# Designing an antibody Fv against the PI-PLC X-box domain

The site on the X-box domain of Bacillus thuringiensis 1-phosphatidylinositol phosphodiesterase (PI-PLC) posed a mixed chemical problem. Acidic side chains, which are costly to strip of water without a polar partner, lay close to tyrosines and other residues that offered surface for packing. A binder had to accommodate both.

Target sequence: NIPLARISIPGTHDSGTFKLQNPIKQVWGMTQEYDFRYQMDHGARIFDIRGRLTDDNTIVLHHGPLYLYVTLHEFINEAKQFLKDNPSETIIMSLKKEYEDMKGAEGSFSSTFEKNYFVDPIFLKTEGNIKLGDARGKIVLLKR

Starting Fv: VH: QVQLQESGPGLVKPSQTLSLTCSFSGFSLNQEVTQVGWIRQPSGKGLEWLAYIDNKDEKSYNPSLKSRLTISKDTSKNQVSLKITSVTAADTAVYFCARLSPDFFHYWGQGTLVTVSS VL: DIQMTQSTSSLSASVGDRVTITCRASQRIRNILAWYQQKPGKAVKLLIYYASILRSGVPSRFSGSGSGTDYTLTISSLQQEDFATYFCQQGSRLTATFGQGTKLEIK

Predicted complex (target, then binder):
């Protein structure tokens, strides 16, 4: 197996901007024109996922103070479907807390992610030097 | 602590406009992600979503009822209002307001009964 | 629009039973699905969201599962306070759609 860190992997910046509200602003204000599945189908494998913890224990995608109308759940589900269709591929999720927790949130961004999201078996649980063979069919988390 | 409370007329005559107000506390509709919506339930029947409105004044309506529904907000008063025009006996129901965030109704009001009768 | 079907309108069970309530979507909803509990005279209570995430404060005997179009709510050991009507709801579009409800009654 080849270490994953030694493979050049294409990715997208601010991957969740495709659902901005105003249709004209969506086209001109988005860094990504197309949804997650389209990006995956066209070669993207590293996704810049920036989230915010809500007071309902949900992680939602943000660009600074702006909600992008996309949830972490949506990203994960799209990645799962892509990996089901393409089981030899790997998706790398670079996860960052983008904005302060909503007032009233229980727990922290990281504890909510662990409890409600990282428990999904689609996530590779191996830490340390990850091999490509271990990552196939999985989402690999990059902590930030 | 998040709370929502509905107020309405109790009794409305057919063909008139039903007006409902949701007053809430413990959050502000100025927040991103947060929406407030309306759901109704005729006696002994299921739940029917009516409309919701977000912090940017974006509105969603149940397509089967859209022509008769208007949702609005007064963010400074922490209120969301719903109007239903041309009511009939089929509009008799308990009306709930609820907070949607982002996909599900996490907090519900107690409900207010509205009866449409002559 | 996405239609949500709860094929069982009423279900009888005894305290201690394991109960399963089902919900089917007319199309794939990507686990954007919730379960609610409604009791007479009480506010509606969210139990499960995103198909399987238990809401804070909901007893661990409640669980949710499913994917695609088929989803279930399970109560592992029914308690007296669990007799209620249960609704599923999808939120995967700009709209929300509820199932017809399943009334859980004491046998």
């Amino acid at each position: 197996n080849i270490p994953l860190a030694r493979i050049s992997i294409p990715g997208t910046h601010d991957s969740g901007t495709f659902k901005l509200q105003n249709p004209i602003k969506q086209v001109w204000g988005m860094t990504q024109e197309y949804d997650f599945r389209y990006q995956m189908d066209h070669g993207a494998r590293i996704f810049d996922i920036r989230g915010r913890l809500t007071d309902d224990n949900t992680i939602v995608l943000h660009h600074g103070p702006l909600y992008l109308y996309v949830t972490l759940h949506e990203f994960i589900n799209e990645a799962k479907q892509f990996l089901k269709d393409n089981p030899s591929e790997t998706i790398i999720m670079s996860l960052k807390k983008e904005y302060e927790d909503m007032k009233g949130a229980e727990g922290s961004f990281s504890s909510t992610f662990e409890k409600n999201y990282f428990v999904d078996p689609i996530f590779l649980k191996t830490e340390g030097n990850i091999k490509l063979g271990d990552a196939r069919g999985k989402i690999v988390l990059l902590k930030r | 602590q998040v709370q929502l409370q509905e107020s309405g007329p109790g009794l409305v005559k057919p063909s008139q406009t039903l007006s409902l107000t949701c007053s809430f506390s413990g959050f502000s509709l100025n927040q991103e992600v947060t929406q407030v919506g309306w759901i109704r339930q005729p006696s002994g029947k299921g739940l029917e979503w009516l409309a919701y409105i977000d912090n940017k004044d974006e509105k969603s309506y149940n397509p089967s009822l859209k022509s008769r529904l208007t949702i609005s907000k007064d963010t400074s008063k922490n209120q969301v209002s719903l109007k239903i025009t041309s009511v009939t006996a089929a509009d008799t129901a308990v009306y709930f307001c609820a907070r949607l965030s982002p996909d599900f109704f996490h907090y519900w009001g107690q409900g207010t009964l509205v009866t449409v009768s002559s | 629009d996405i239609q949500m079907t709860q094929s069982t309108s009423s279900l009888s069970a005894s305290v201690g039973d394991r109960v399963t309530i089902t919900c089917r979507a007319s199309q794939r909803i990507r686990n954007i699905l919730a379960w609610y509990q409604q009791k007479p005279g009480k506010a509606v209570k969210l139990l499960i969201y995103y198909a399987s995430i238990l809401r804070s404060g909901v007893p661990s005997r409640f669980s949710g599962s499913g994917s695609g179009t088929d989803y279930t709510l399970t109560i592992s050991s029914l308690q007296q306070e669990d007799f209620a009507t249960y609704f599923c709801q999808q939120g995967s579009r700009l709209t929300a759609t509820f199932g017809q409800g399943t009334k859980l009654e004491i046998k």

All structures and outcomes here were computed rather than measured, with binding inferred from the interfaces of modelled complexes. The prefixes H: and L: mark the binder's heavy and light chains, and target residues have no prefix. Numbering is sequential along each chain.

In the starting model, CDR-H3 met an acidic loop, where H:R99 formed salt bridges with D55 and D56. CDR-H1 rested against Y67, while CDR-L1 and CDR-L2 faced the helix bearing H73 and E78.

## H:E32I, H:K56V, L:R28N and L:R30A

After these substitutions, the modelled interface was plausibly as stable as before. H:I32 kept the packing against Y67 and added H62, while H:V56 exchanged a hydrogen bond to Y69 for contact with F18. L:A30 lost the salt bridge to E78, and L:N28, like its predecessor, had no steady partner. The pose shifted, and new packing may have offset the polar losses. The starting design remained the running best.

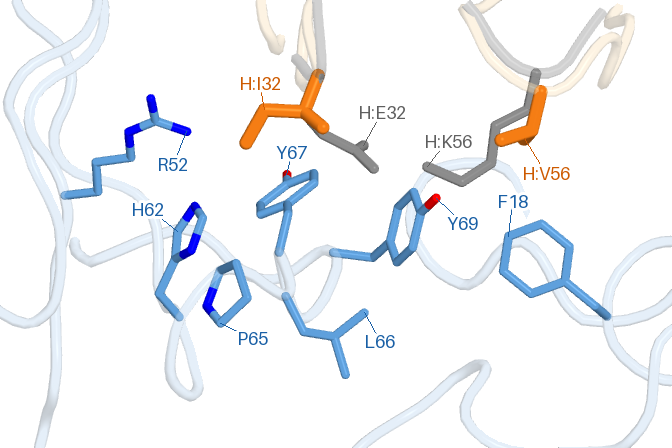
H:E32I and H:K56V are shown near F18, H62, Y67 and Y69, with old side chains gray, new ones orange and target residues blue. Only one of the repeated predictions is pictured each time, with dashes for its possible hydrogen bonds; the description keeps to bonds found in a majority of the models.

## L:N31G, L:I32Y and L:Y50Q

In this variant, predicted recognition of the target was slightly improved over the running best. Where L:I32 had only grazed H73, L:Y32 packed against T71 and E74 and hydrogen-bonded to both, as a ring tipped with a hydroxyl can. L:G31 made a backbone hydrogen bond to H73. In CDR-L2, L:Q50 gave up packing on T58 but gained hydrogen bonds with H73 and Y117. The richer polar network probably helped, and all three substitutions were carried forward.

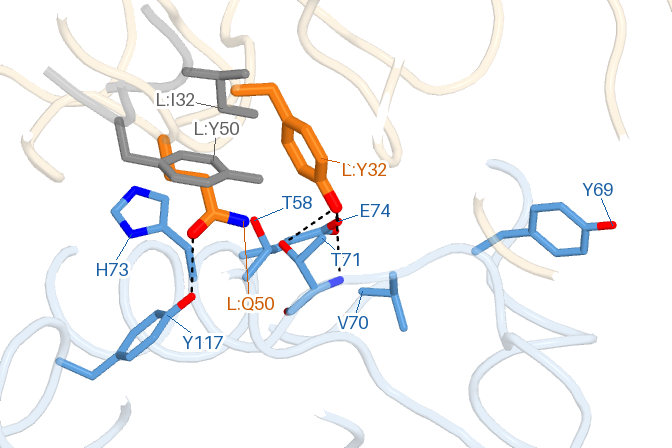
L:Y50Q and L:I32Y are shown with T58, T71, H73, E74 and Y117.

## H:E58K, L:R30Y, L:R93Y and L:L94Y

Given these substitutions, the candidate was expected to fall far short of the running best in binding. L:R30 had formed salt bridges with D35 and E74, and L:R93 with E74, whereas H:E58 and L:L94 had lacked steady contacts. Removing both arginines may have cost attraction to the acidic surface, but the complex could not be modelled reliably enough to tell. The candidate was dropped.

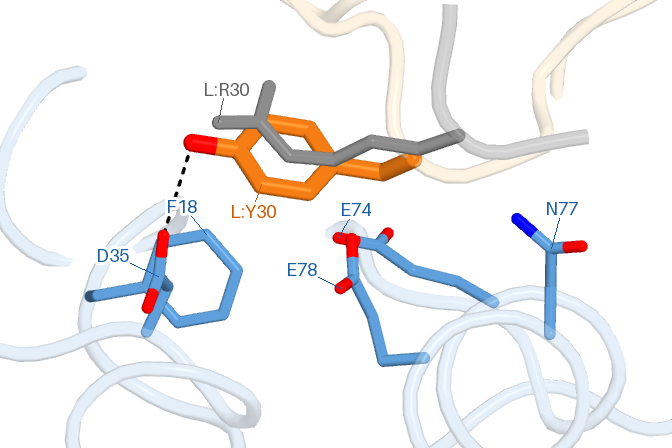
L:R30Y is shown near D35, E74, N77 and E78.

## H:E58K, L:R30Y and L:R93Y

After these three substitutions, the predicted interface was probably less stable. H:K58 in CDR-H2 reached Y69, and L:Y30 lay against E74 and E78 without the former salt bridges. L:Y93 held none of the arginine's contacts with Y69 and E74, so the new packing may not have repaid the lost charge pairs. The running best stood. The previous candidate's larger loss suggested that L:L94Y was unfavorable in this background.

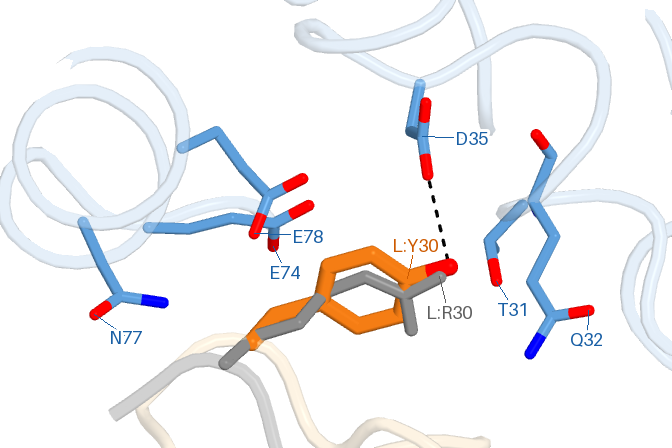
L:R30Y is shown with Q32, D35, E74 and E78.

## H:T34I, L:R30Y and L:S92N

In this variant, computed recognition was about equal to that of the running best. H:I34 turned a glancing contact with M102 into packing, a natural pairing of nonpolar side chains. L:Y30 again lost the salt bridges, and L:N92 only brushed K19. Gains and losses may have cancelled, and nothing was retained.

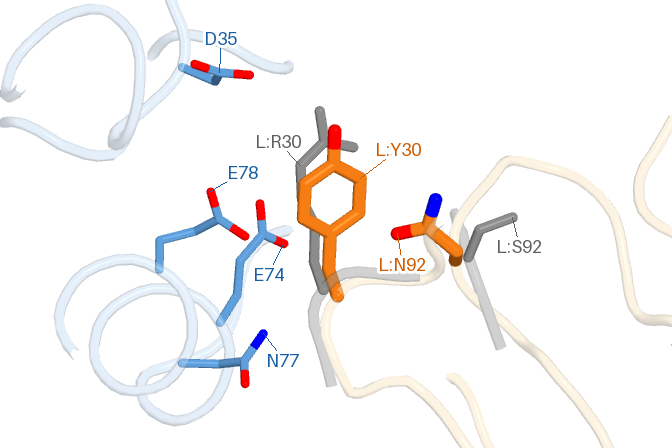
L:R30Y and L:S92N are shown with D35, E74, N77 and E78.

## L:G31W, L:Y32L and L:S56A

With these substitutions, the candidate was expected to bind less well than the running best. L:W31 spread over N77, E78 and Q81 but lost the backbone bond to H73, and the pose shifted. L:L32 still touched E74 but could not reproduce the tyrosine's hydrogen bonds, and L:A56 lost the serine's bond to E106. Added bulk apparently did not compensate for these polar contacts, and the candidate was set aside.

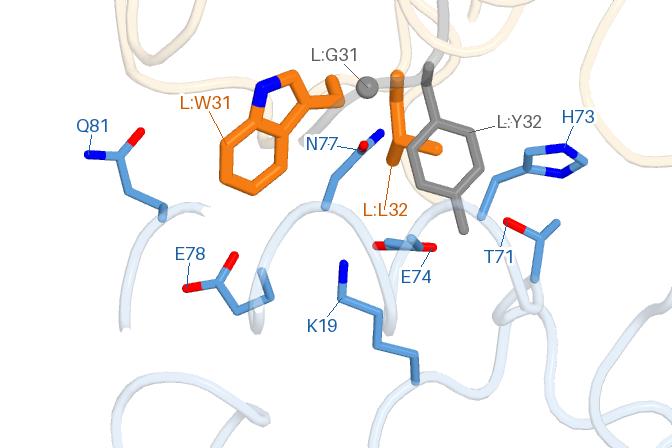
L:Y32L and L:G31W are shown beside T71, H73, E74, N77, E78 and Q81.

## H:D103N, L:Q50Y and L:R93Y

The modelled interface after these substitutions was plausibly as stable as before. L:Y50 traded its hydrogen bonds for packing on T58, and H:N103 stayed peripheral. This time L:Y93 settled against W28, Y69, V70 and E74, replacing the salt bridge to E74 with a hydrogen bond. That may have balanced the losses, and the running best was unchanged.

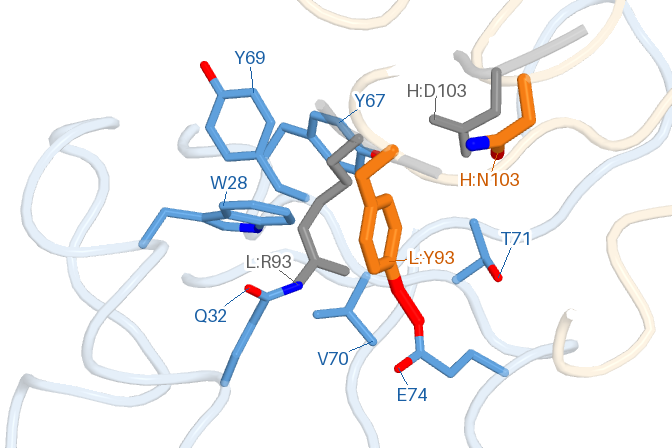
L:R93Y and H:D103N are shown with W28, Y69, V70, T71 and E74.

## H:E58K, H:F104H, L:R30Y and L:R93Y

In this variant, predicted recognition was improved over the running best. L:Y30 lost the salt bridges but packed on E74 and E78 and made a backbone hydrogen bond to N77. H:K58 skimmed Y69, and L:Y93 had no steady partner.

Those three substitutions alone had probably been harmful, so the difference lay with H:F104H in CDR-H3, at least in this background. Yet the histidine only grazed D56 and T58, where phenylalanine had made no steady contact, which was too little to explain the gain. An indirect effect was possible, since CDR-H1 gained hydrogen bonds to R52 and Y69. All four substitutions were carried forward.

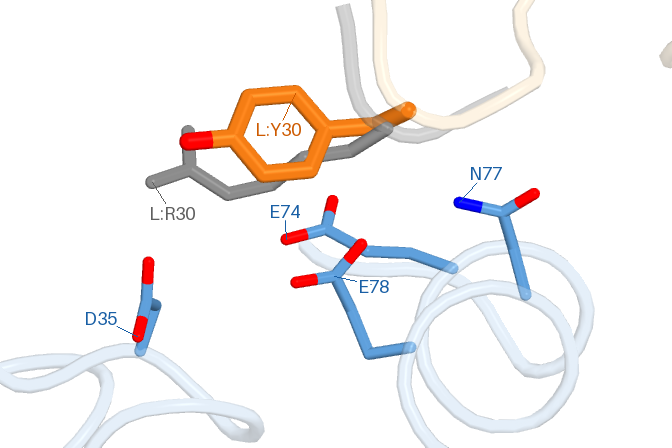
L:R30Y is shown alongside D35, E74, N77 and E78.

## H:H104F, L:Y30R, L:G31N and L:Y32I

Given these reversions, the candidate was expected to fall far short of the running best in binding. L:R30 formed salt bridges with E74 and E78 but approached the like charge of K19, and L:N31 added contacts with N77. L:I32 lost the hydrogen bonds to T71 and E74, and H:F104 lost its light touch on D56 and T58. The new salt bridges seemingly could not cover the losses, and no reversion was kept.

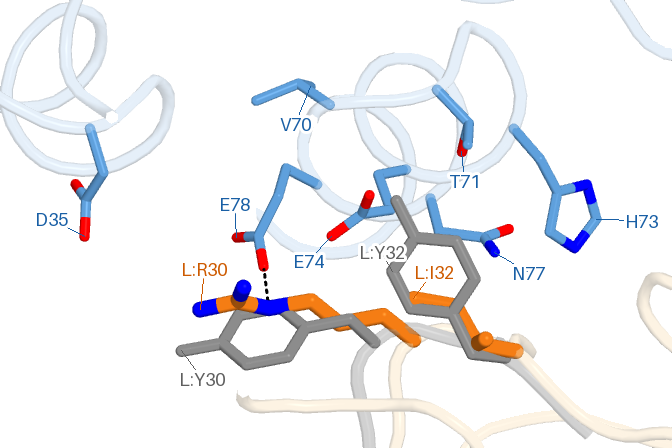
L:Y30R and L:Y32I are shown with T71, H73, E74, N77 and E78.

## H:Q31E, L:Y32K and L:Q50L

After these substitutions, the modelled interface was plausibly less stable. H:E31 converted a hydrogen bond with R52 into a salt bridge, and L:K32 paired with E74 but abandoned T71. L:L50 stayed against H73 without the bond to Y117. Charge pairs pay a price in lost hydration, and these may have been worth less than the contacts they displaced. The running best stood.

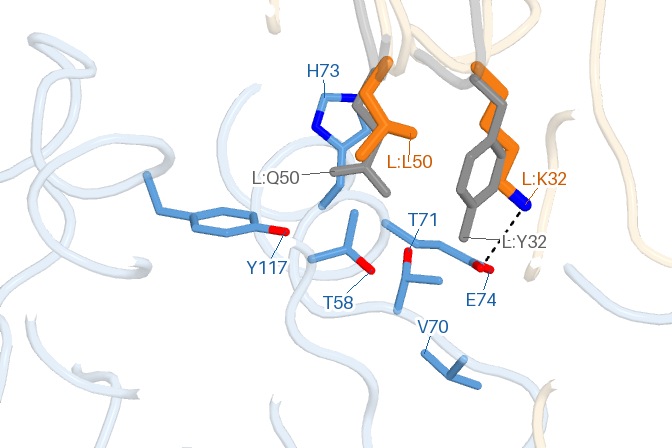
L:Y32K and L:Q50L are shown near T71, H73, E74 and Y117.

## H:V33L, H:H104L and L:G31L

In this variant, predicted recognition was far poorer than in the running best. H:V33 had nestled among T54, V60, Y67 and M102, H:H104 had bordered D56, and L:G31 had bonded to H73 through the backbone. Leucine might have crowded the valine or glycine position, but no dependable binding geometry emerged to show the cause. The candidate was discarded.

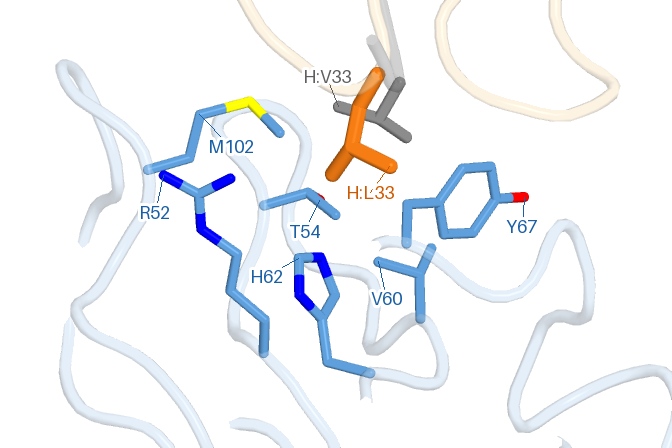
H:V33L is shown among T54, V60, Y67 and M102.

## H:H106F, L:Y30R and L:Q50Y

Given these substitutions, binding was expected to fall short of the running best. H:F106 packed on D56 as histidine had, though with a less polar ring beside the carboxylate. L:R30 gained a salt bridge to E78 but left E74, and L:Y50 lost the bond to Y117. CDR-H1 also lost its bonds to R52 and Y69. Any of these could have contributed, and nothing was carried forward.

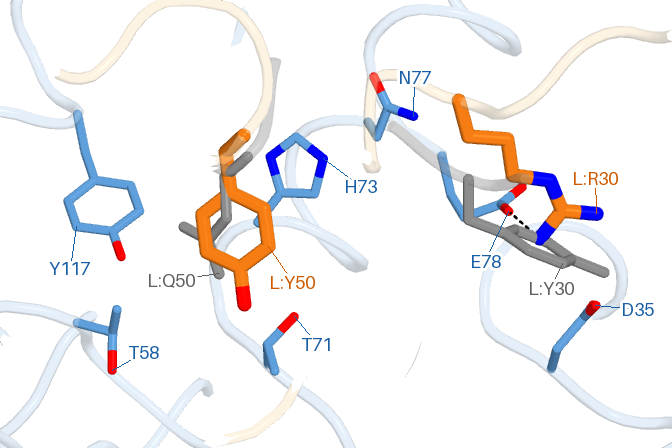
L:Y30R and L:Q50Y are shown with H73, N77, E78 and Y117.

## H:H104F, L:G31D, L:Y32I and L:Q50Y

The computed interface after these substitutions was plausibly less stable. L:D31 and L:I32 scarcely reached H73, and L:Y50 merely packed against it. The hydrogen bonds from these positions to T71, H73, E74 and Y117 disappeared, and the pose shifted. Losing that network was a likely cause, and the running best was retained.

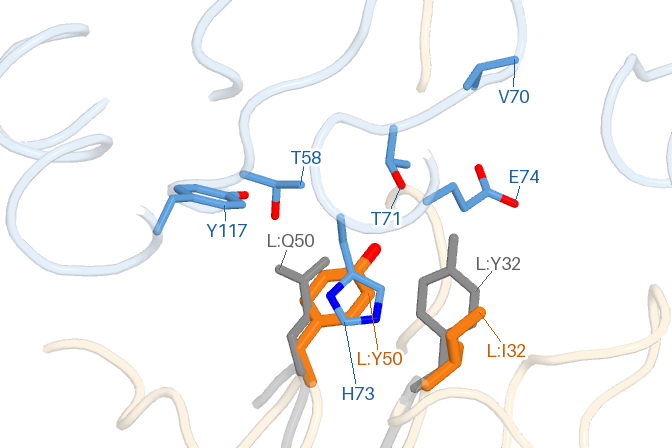
L:Q50Y and L:Y32I are shown beside T71, H73, E74 and Y117.

## H:T34I, H:Q35R, H:F105L and L:L94Y

In this variant, predicted recognition was improved over the running best. H:I34 packed on M102, which threonine had only brushed, and L:Y94 in CDR-L3 met Y69, where leucine had lacked a partner. The other two positions had no steady target contact before or after. The added packing may have helped, but no substitution could be credited alone: H:T34I had earlier appeared in a tie and L:L94Y in a large loss. All four were kept.

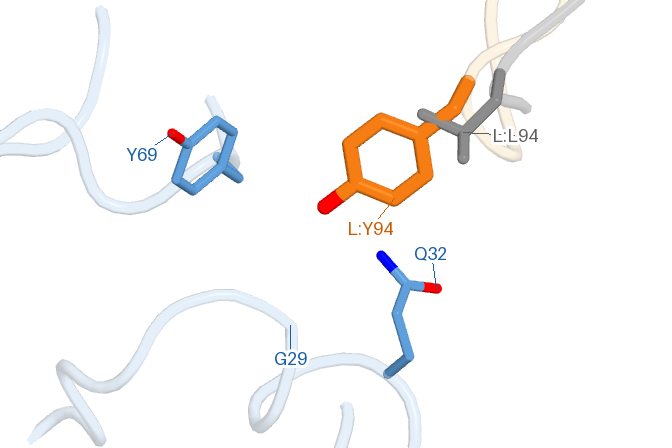
L:L94Y is shown with G29, Q32 and Y69.

## The resulting design and what the predictions favored

That candidate was the best overall and was predicted to bind far better than the starting Fv.

Final Fv: VH: QVQLQESGPGLVKPSQTLSLTCSFSGFSLNQEVIRVGWIRQPSGKGLEWLAYIDNKDKKSYNPSLKSRLTISKDTSKNQVSLKITSVTAADTAVYFCARLSPDHLHYWGQGTLVTVSS VL: DIQMTQSTSSLSASVGDRVTITCRASQRIYGYLAWYQQKPGKAVKLLIYQASILRSGVPSRFSGSGSGTDYTLTISSLQQEDFATYFCQQGSYYTATFGQGTKLEIK

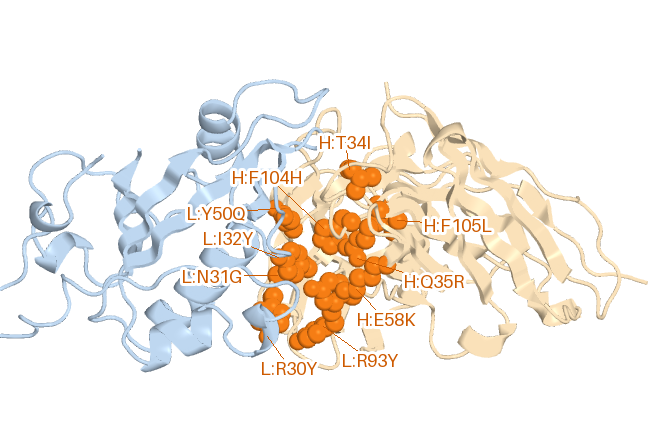
The whole final complex is shown with the target pale blue, the binder pale orange and side chains that differ from the start as orange spheres.

At the acidic loop, the favored models kept a positive charge with polar support: H:R99 paired with D55 and D56, while H:S101 and H:Y107 hydrogen-bonded to D56. Nearby, H:H104 was preferred to phenylalanine despite little direct contact. The patch of V60, Y67 and M102 suited compact nonpolar residues at H:V33, H:I34 and H:P102, and Y69 accepted the ring of L:Y94, depending on background.

Around the helix, the predictions favored a small residue at L:G31, a hydrogen-bonding aromatic at L:Y32 and, less decisively, an amide at L:Q50. A neutral L:Y30 was acceptable, with L:R28 supplying salt bridges to D35 and E78.

The predictions argued against enlarging L:G31 or replacing L:Y32. Every candidate that did either fared worse, although always alongside other substitutions. They also gave no support to trading that region's hydrogen bonds for hydrophobic bulk or extra salt bridges.